The target is the Required for excision 1-B domain-containing protein from Octopus, and the sequence used here may be one domain of it.

Target sequence: MRLKIVNTIVSNQFPSSKTFVMAPERCASAKDLLKKFYHLQEERVQSYALFEEGFQGYLKGKPNYNFPLFRQLVHEITETFQNISQDIIVLKKEMAEIHQQNLLADCIDNIQQQEKDKLEVVAQLQLLRQKVQDFPNDENHEEVKEKKVRLQQINNNICSHMEDLKYEAQDLYH

Starting binder, a minibinder of 68 residues: MSSKEGQKELLFLYIELKIKYRIASDPDISKEEAKKIVKEVFKDFRSFAGDDDEKEYNEFEKKILEEV

Predicted complex (target, then binder):
């Protein structure tokens, strides 16, 4: 018979106060939350790069597009974007509600609104880029150019909001 | 798959994912708000549908509305 260690070890009570962090980590600081936000933004940038690389590979399969493979990549990328967005929602709420940093939370929210628009425009641009590859003509090329201008506007807005965030964050260092 | 079928499949994938993304970002969303999002996304992507695909596009919208 196994010892009551099982019980365990156990005892283990498992995870007892000994395994708890006794002091709650209320205390991801505002600086820690900001560092996490920058990390999440970097993951988003890396995810867009992977998305573009995968799309370029998909386009090279013309006229026998490997849609099942690309669909799987899109599902993985979308899950990554959803996870990033959820983590940002949580840290924004903590910034505002725990740390009373409403200006930082507003900057983060402005970035999030632009990032929602960006993902839609990127998807729409991919649809137009496939259309141009399959049916090249001046009208289809112009649609691509117009959507690229919109994407650049969004990217410029994100850069501007990121600079606002950095400026407002300077006050964390008193 | 053919170029025409591939364009339709990619369009429908992005519609479905956009809807899932917007709904997942609001865990307290009501059914009425979710249906509004579905209709908005289908409106936004309609210009990407080919003329021959209009019936399938509308049937896909009805299916998604029933699922939310």
């Amino acid at each position: 018979m196994r010892l009551k260690i099982v019980n365990t070890i156990v005892s283990n009570q498992f995870p007892s106060s000994k395994t708890f962090v006794m002091a709650p980590e209320r205390c991801a600081s505002a600086k820690d939350l900001l560092k996490k936000f920058y990390h999440l933004q970097e993951e988003r940038v890396q995810s867009y790069a992977l998305f573009e690389e995968g799309f370029q590979g998909y386009l090279k399969g013309k006229p026998n597009y490997n849609f099942p493979l690309f669909r799987q990549l899109v599902h993985e990328i979308t899950e990554t974007f959803q996870n990033i967005s959820q983590d940002i929602i949580v840290l924004k709420k903590e910034m505002a509600e725990i740390h009373q940093q409403n200006l930082l939370a507003d900057c983060i929210d402005n970035i999030q609104q632009q990032e929602k628009d960006k993902l839609e425009v990127v998807a729409q641009l991919q649809l137009l880029r496939q259309k141009v590859q399959d049916f090249p003509n001046d009208e289809n090329h112009e649609e691509v150019k117009e959507k690229k201008v919109r994407l650049q506007q969004i990217n410029n807005n994100i850069c501007s909001h990121m600079e606002d965030l950095k400026y407002e964050a300077q006050d964390l260092y008193h | 798959m053919s170029s025409k079928e591939g364009q339709k499949e990619l369009l429908f994938l992005y519609i479905e994912l956009k809807i899932k993304y917007r709904i997942a970002s609001d865990p307290d969303i009501s059914k009425e708000e979710a249906k509004k999002i579905v209709k908005e996304v289908f409106k936004d992507f309609r210009s990407f549908a080919g003329d021959d695909d209009e019936k399938e596009y509308n049937e896909f919208e009805k299916k998604i509305l029933e699922e939310v």

Every structure and every effect described below is computed: the effects reflect an interface score from a structure prediction model, and no experiment has confirmed them.

The first mutant carries L to S at position 13, in the binder's first helix, and is inferior to the starting design by a wide margin, by the score. In the starting design, L13 lies against F67, R71 and V74 of the target. S13 only grazes F67 and R71, and the contact with V74 is gone. Nearby, the binder's L17 gains a contact with the target's L119, and S25 gains a hydrogen bond to S85, but neither makes up for the change. Serine is small and polar, so it probably fills this largely nonpolar site poorly. The starting design remains the best design so far.

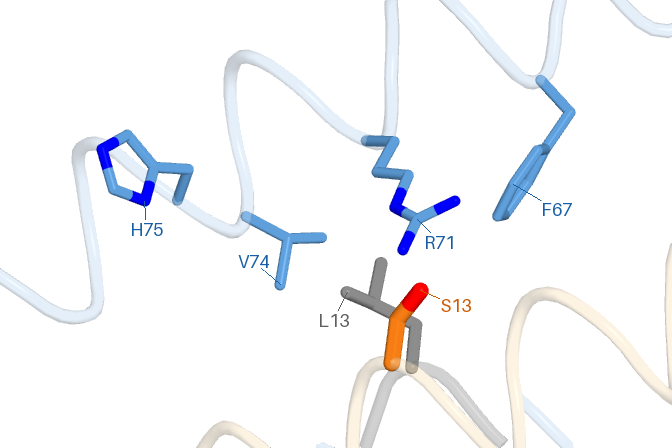
L to S at position 13, with the old side chain in gray, the new one in orange and the target's F67, R71, V74 and H75 in blue. The close-ups each come from a single predicted structure, whose polar contacts are dashed; a bond that most other predictions lack is treated as absent in the text.

The next mutant changes G to Y at position 6, near the start of the same helix, and is predicted to bind better than the starting design. G6 comes close to the target's Y58 and Q130 without settling on either. Y6 lies against Y65 and F67 of the target, its side chain hydrogen bonds to the backbone of Y65, and its own backbone hydrogen bonds to Q130. Glycine has no side chain to offer, so the gain plausibly comes from the ring and hydroxyl that tyrosine brings to this edge of the interface. The mutation is kept, and the design with Y6 becomes the best design so far.

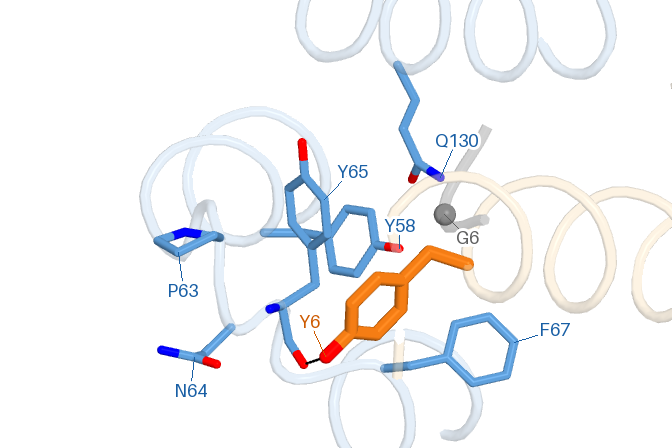
G to Y at position 6, with the target's Y58, P63, N64, Y65, F67 and Q130.

Position 6 changes again in the next mutant, from Y to I, and this mutant is less likely to bind than the best design so far, by the model. I6 still rests on the target's Y65, but the contact with F67 and both hydrogen bonds, to the backbone of Y65 and to Q130, are lost. Elsewhere, the binder's L10 gains Q130 and Y21 gains F81, while Y14 loses F51. Isoleucine is nonpolar and its side chain cannot hydrogen bond, which may be why it does not replace tyrosine here. Y6 stays.

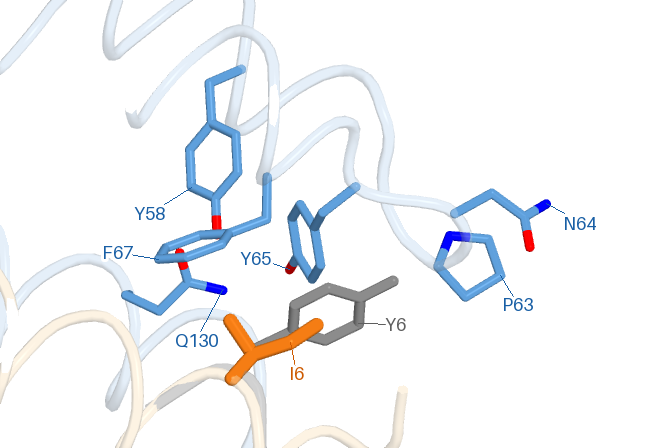
Y to I at position 6, with the target's Y58, P63, N64, Y65, F67 and Q130.

Two mutations come together in the next mutant, L to Q at position 13 and Y to E at position 21, both in helix 1. Binding is predicted to be strongly impaired. Q13 keeps R71 and V74 of the target and adds a side-chain hydrogen bond to the backbone of R71, but it loses F67. At position 21, the tyrosine lies against the target's Q82 and S85, whereas E21 merely brushes K116. The binder's S3 and Y14 also lose contacts, with F135 and with F51 and Q126 respectively. L to S at position 13 is damaging on its own, so a polar side chain there probably contributes again. The share due to E21 cannot be separated, and neither mutation is carried forward.

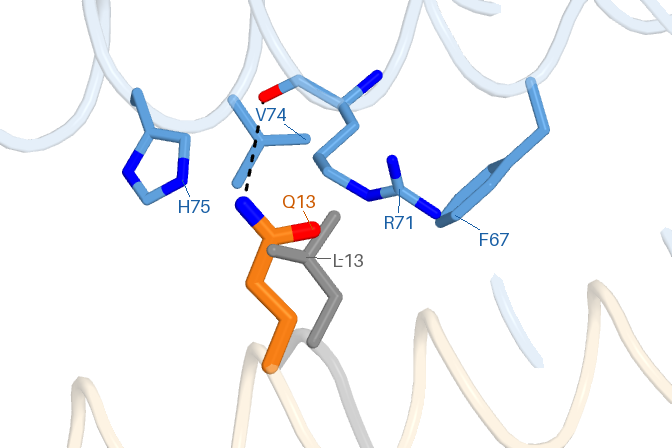
L to Q at position 13, with the target's F67, R71, V74 and H75.

The mutant with Q to S at position 7 is far inferior to the best design so far, by the score. Q7 lies against the target's Q130 and K131, and its side chain hydrogen bonds to the backbone of Q130. S7 has only fleeting contact with Y58, L127 and Q130, and the whole binder shifts on the target. With that shift, the binder's Y6 leaves Y65 and moves onto L127, L128 and K131, and S3 loses D134. Serine is shorter than glutamine, so it may simply not reach far enough to hold this end of the helix in place. Q7 is retained.

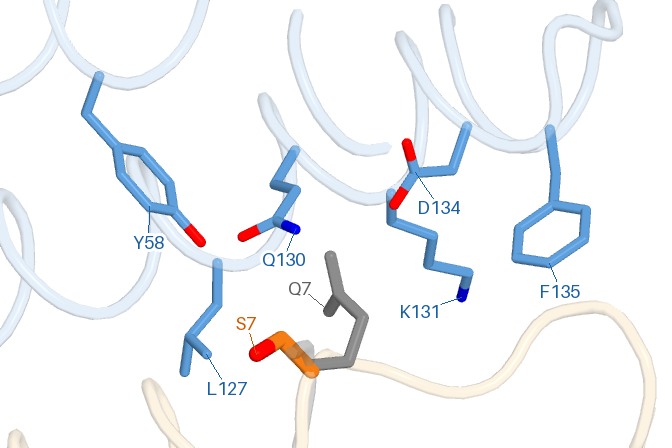
Q to S at position 7, with the target's Y58, L127, Q130, K131, D134 and F135.

L to F at position 11, in helix 1, and F to I at position 48, in helix 2, are combined in the next mutant, which is predicted to bind worse than the best design so far. F11 keeps the contact that L11 has, with the target's L127. The larger change is at position 48: F48 lies against Q124, L127 and L128 of the target, and I48 has no lasting contact with it. The binder's F45 also lets go of L127. The loss of a broad aromatic ring at position 48 is a likely part of the cause, though the pairing leaves the role of F11 open. Both positions keep their original residues.

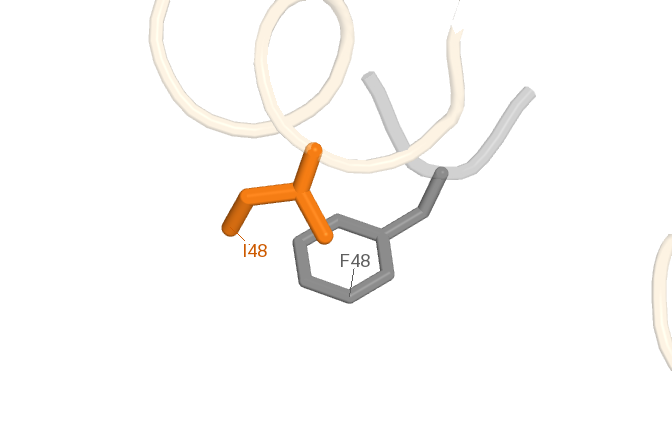
F to I at position 48, with the old binder laid onto the new pose and no target residue close enough to be drawn.

The next mutant joins E to Y at position 16, in helix 1, with E to D at position 67, in helix 3. Its predicted binding is essentially unchanged. E16 only skims the target's R2, and Y16 does no more with H75. Position 67 has no steady contact with the target as either glutamate or aspartate. Both sites appear to lie outside the working interface, which would explain the small effect. Neither mutation is carried forward.

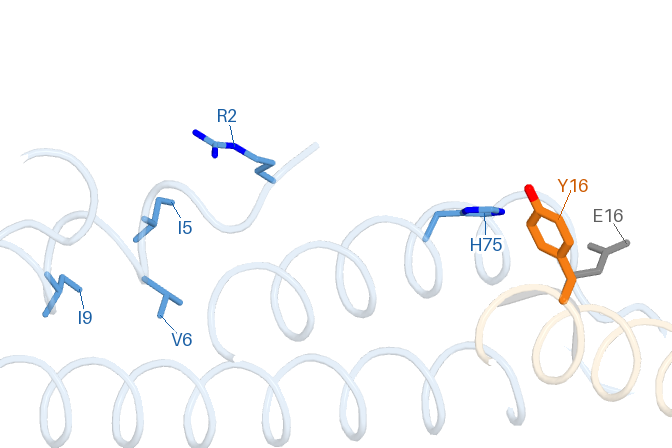
E to Y at position 16, with the target's R2, I5, V6, I9 and H75.

In the next mutant, Y to L at position 6 accompanies K to W at position 8, and binding is predicted to be greatly weakened. L6 keeps the tyrosine's contacts with Y65 and F67 of the target but loses its hydrogen bonds, both to the backbone of Y65 and to Q130. Position 8 has no steady contact with the target before or after the change. New contacts appear elsewhere, among them a salt bridge between the binder's E9 and the target's R71, without rescuing the score. As with I6, a nonpolar side chain at position 6 cannot supply the tyrosine's hydrogen bond. This may account for part of the loss, but the contacts do not show what W8 adds to it. Y6 and K8 remain.

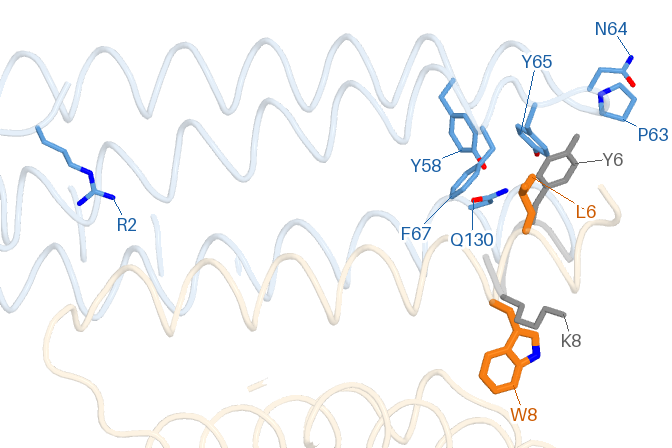
Y to L at position 6 and K to W at position 8, with the target's R2, Y58, P63, N64, Y65, F67 and Q130.

E to I at position 16 and F to Y at position 48 make up the next mutant, which the model rates about as likely to bind as the best design so far. I16 has no steady contact with the target. Y48 holds all three of the phenylalanine's partners, Q124, L127 and L128, and adds hydrogen bonds to the target's Q124 and K147. Keeping an aromatic ring at position 48 seems to preserve what matters there, while the extra hydrogen bonds bring no visible benefit. The best design so far is unchanged.

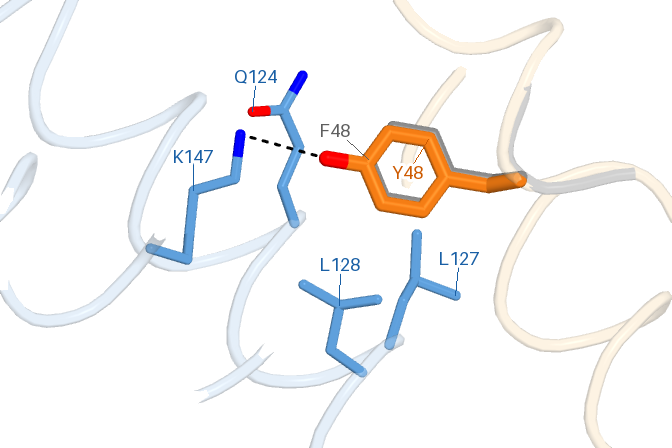
F to Y at position 48, with the target's Q124, L127, L128 and K147.

The mutant with F to K at position 12, in helix 1, is neither superior nor inferior to the best design so far, by the score. Neither F12 nor K12 has a steady contact with the target. Around it, the binder's L10 gains Q130, the side chain of K18 hydrogen bonds to the backbone of K116, and K20 touches T78, all without a clear effect. A site that does not meet the target can plausibly take either a greasy or a charged residue as far as binding goes. F12 stays.

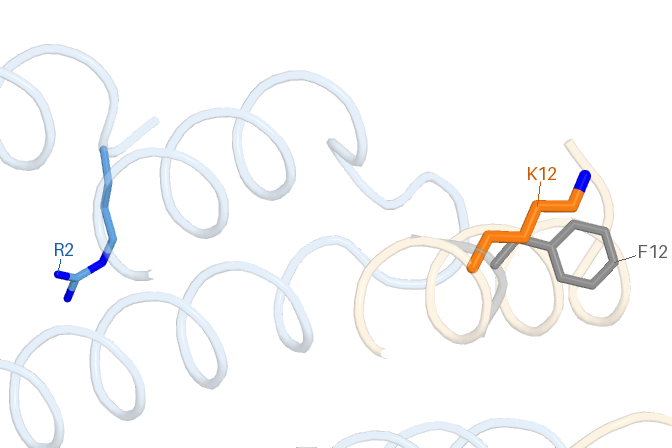
F to K at position 12, with the target's R2.

L to F at position 17, in helix 1, is paired with E to K at position 67 in the next mutant, and no real change in binding is predicted. F17 keeps the leucine's contacts with V74 and T78 of the target and adds H75. K67, like E67, does not meet the target. The binder's Y14 loses F51 here, so that loss alone need not lower the score. Both side chains at position 17 are nonpolar, which may be why they serve about equally well. Neither mutation is kept.

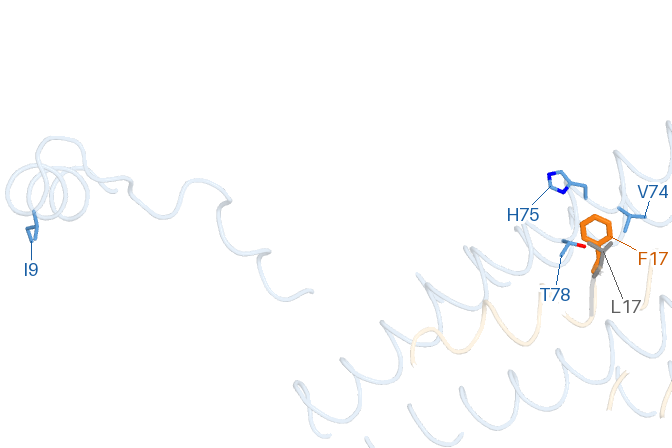
L to F at position 17, with the target's I9, V74, H75 and T78.

The next mutant brings together Y to F at position 14 and K to T at position 20, both in helix 1, and is predicted to improve binding. Y14 touches F51, V74, A123, Q126 and L127 of the target and hydrogen bonds to Q126. F14 gives up that hydrogen bond and V74, but gains F70. At position 20, the lysine has no steady contact, whereas T20 rests on the target's T78 and its backbone hydrogen bonds to Q82. A nonpolar ring may suit the mostly greasy surroundings of position 14, yet T20 could equally be responsible. Both mutations are carried forward, and the best design so far now has Y6, F14 and T20.

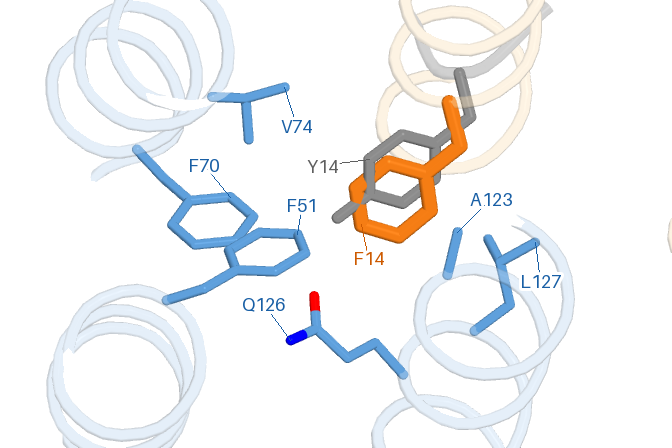
Y to F at position 14, with the target's F51, F70, V74, A123, Q126 and L127.

D to Y at position 44, in helix 2, gives a mutant that is much less likely to bind than the best design so far, by the model. D44 sits near the target's E120, where two negative charges should repel. Y44 removes that clash of charges, lies against Q124 and hydrogen bonds to it. On these local contacts the mutant ought to do well, so they do not explain the result. Helix 1 does lose some hold: K18 no longer hydrogen bonds to the backbone of K116, T20 loses its backbone hydrogen bond to Q82, and Y21 trades Q82 for K116. D44 is retained.

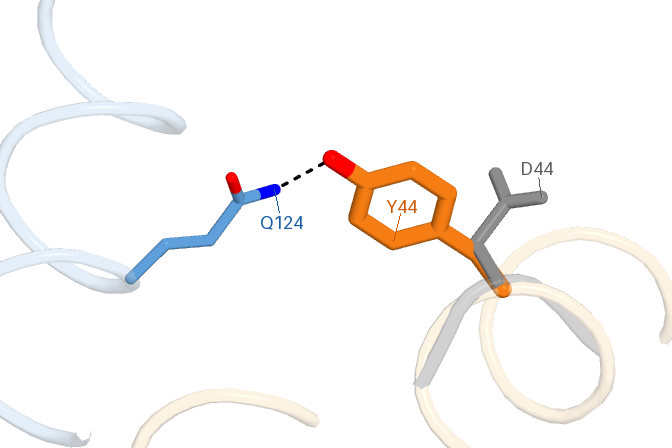
D to Y at position 44, with the old binder laid onto the new pose and the target's Q124.

The next mutant combines F to L at position 14 with L to M at position 17, and is superior to the best design so far, by the score. L14 touches fewer target residues than F14, keeping only A123 and L127. M17 holds V74 and L119 and adds F51 and T78. In helix 2, the binder's F45 gains A123, and the backbone of D44 gains a hydrogen bond to Q124. Some polar contacts disappear, including the salt bridge between the binder's K18 and the target's E120. Methionine is long, flexible and nonpolar, so its wider reach may help, but the two mutations are not tested apart. Both are carried forward.

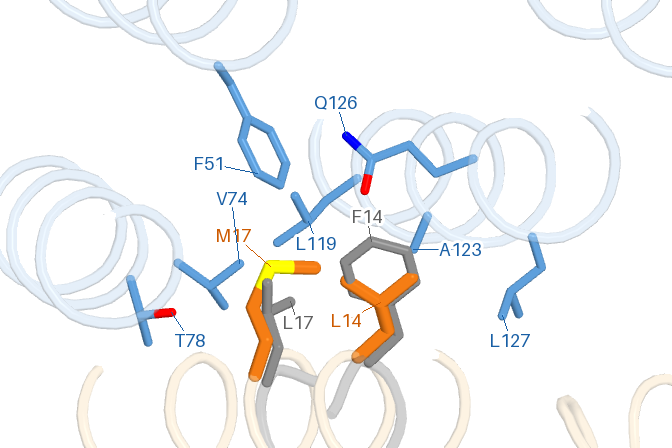
F to L at position 14 and L to M at position 17, with the target's F51, V74, T78, L119, A123, Q126 and L127.

L to D at position 11 and F to E at position 48 are introduced together in the next mutant, and binding is predicted to be severely weakened. D11 still touches the target's L127, as L11 does. E48 barely meets Q124 and loses L127 and L128. The binder's Q7 gains hydrogen bonds to Q130 and to the backbone of K131, and K18 regains its salt bridge with E120, but the score falls all the same. Placing negative charges beside the target's leucines is probably unfavorable, although the pair does not show which position costs more. Both mutations are dropped.

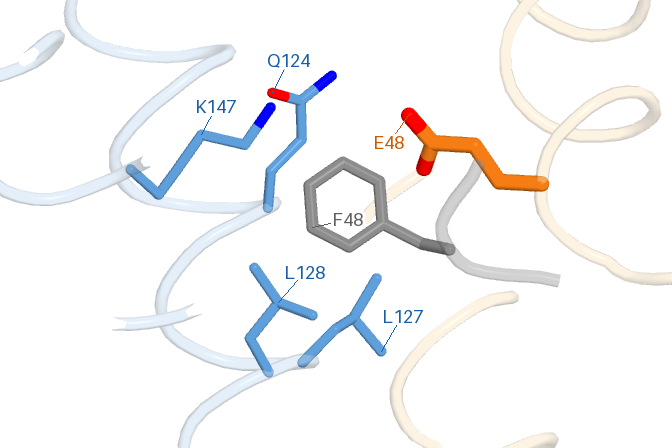
F to E at position 48, with the target's Q124, L127, L128 and K147.

The overall best is therefore the mutant with L14 and M17, which also carries Y6 and T20. It is predicted to bind far better than the starting design.

Final binder: MSSKEYQKELLFLLIEMKITYRIASDPDISKEEAKKIVKEVFKDFRSFAGDDDEKEYNEFEKKILEEV

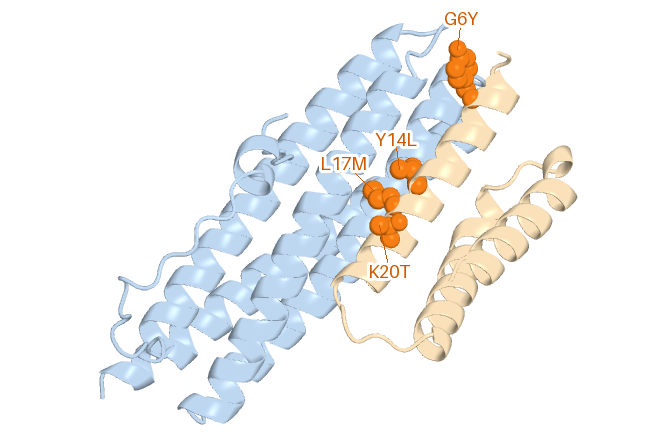
The whole final complex, with the target in pale blue, the binder in pale orange and the side chains that differ from the start as orange spheres.

Taken together, the predictions favor a binder whose first helix lays a nonpolar face along the target's helices, backed by aromatic residues from the second. Position 13 needs a greasy side chain for F67, R71 and V74; serine alone is very costly there, and glutamine fares badly in a pair. Positions 14 and 17 also favor nonpolar residues, with leucine and methionine the best combination seen, though their separate shares are unknown. Position 6 favors tyrosine, which joins ring contacts to hydrogen bonds near Y65 and Q130; glycine and isoleucine do worse, as does leucine in a pair. Position 7 favors glutamine, long enough to reach Q130 and K131.

In the second helix, position 48 favors an aromatic ring against Q124, L127 and L128, since phenylalanine and tyrosine score alike while isoleucine and glutamate accompany losses. Position 11 is changed only alongside position 48, so its own needs remain uncertain, but a negative charge facing L127 looks unwise. Aspartate at position 44 is best left in place, even though its contacts do not say why. Threonine at position 20 arrives with a gain but is never tested alone, and the loss of tyrosine at position 21 is likewise tied to another mutation. Positions 12, 16 and 67 have little or no contact with the target, and changes there make no clear difference, so they offer little to gain. What the predictions most clearly warn against is a polar or charged side chain where the target presents a greasy surface, and a short one where the binder must reach.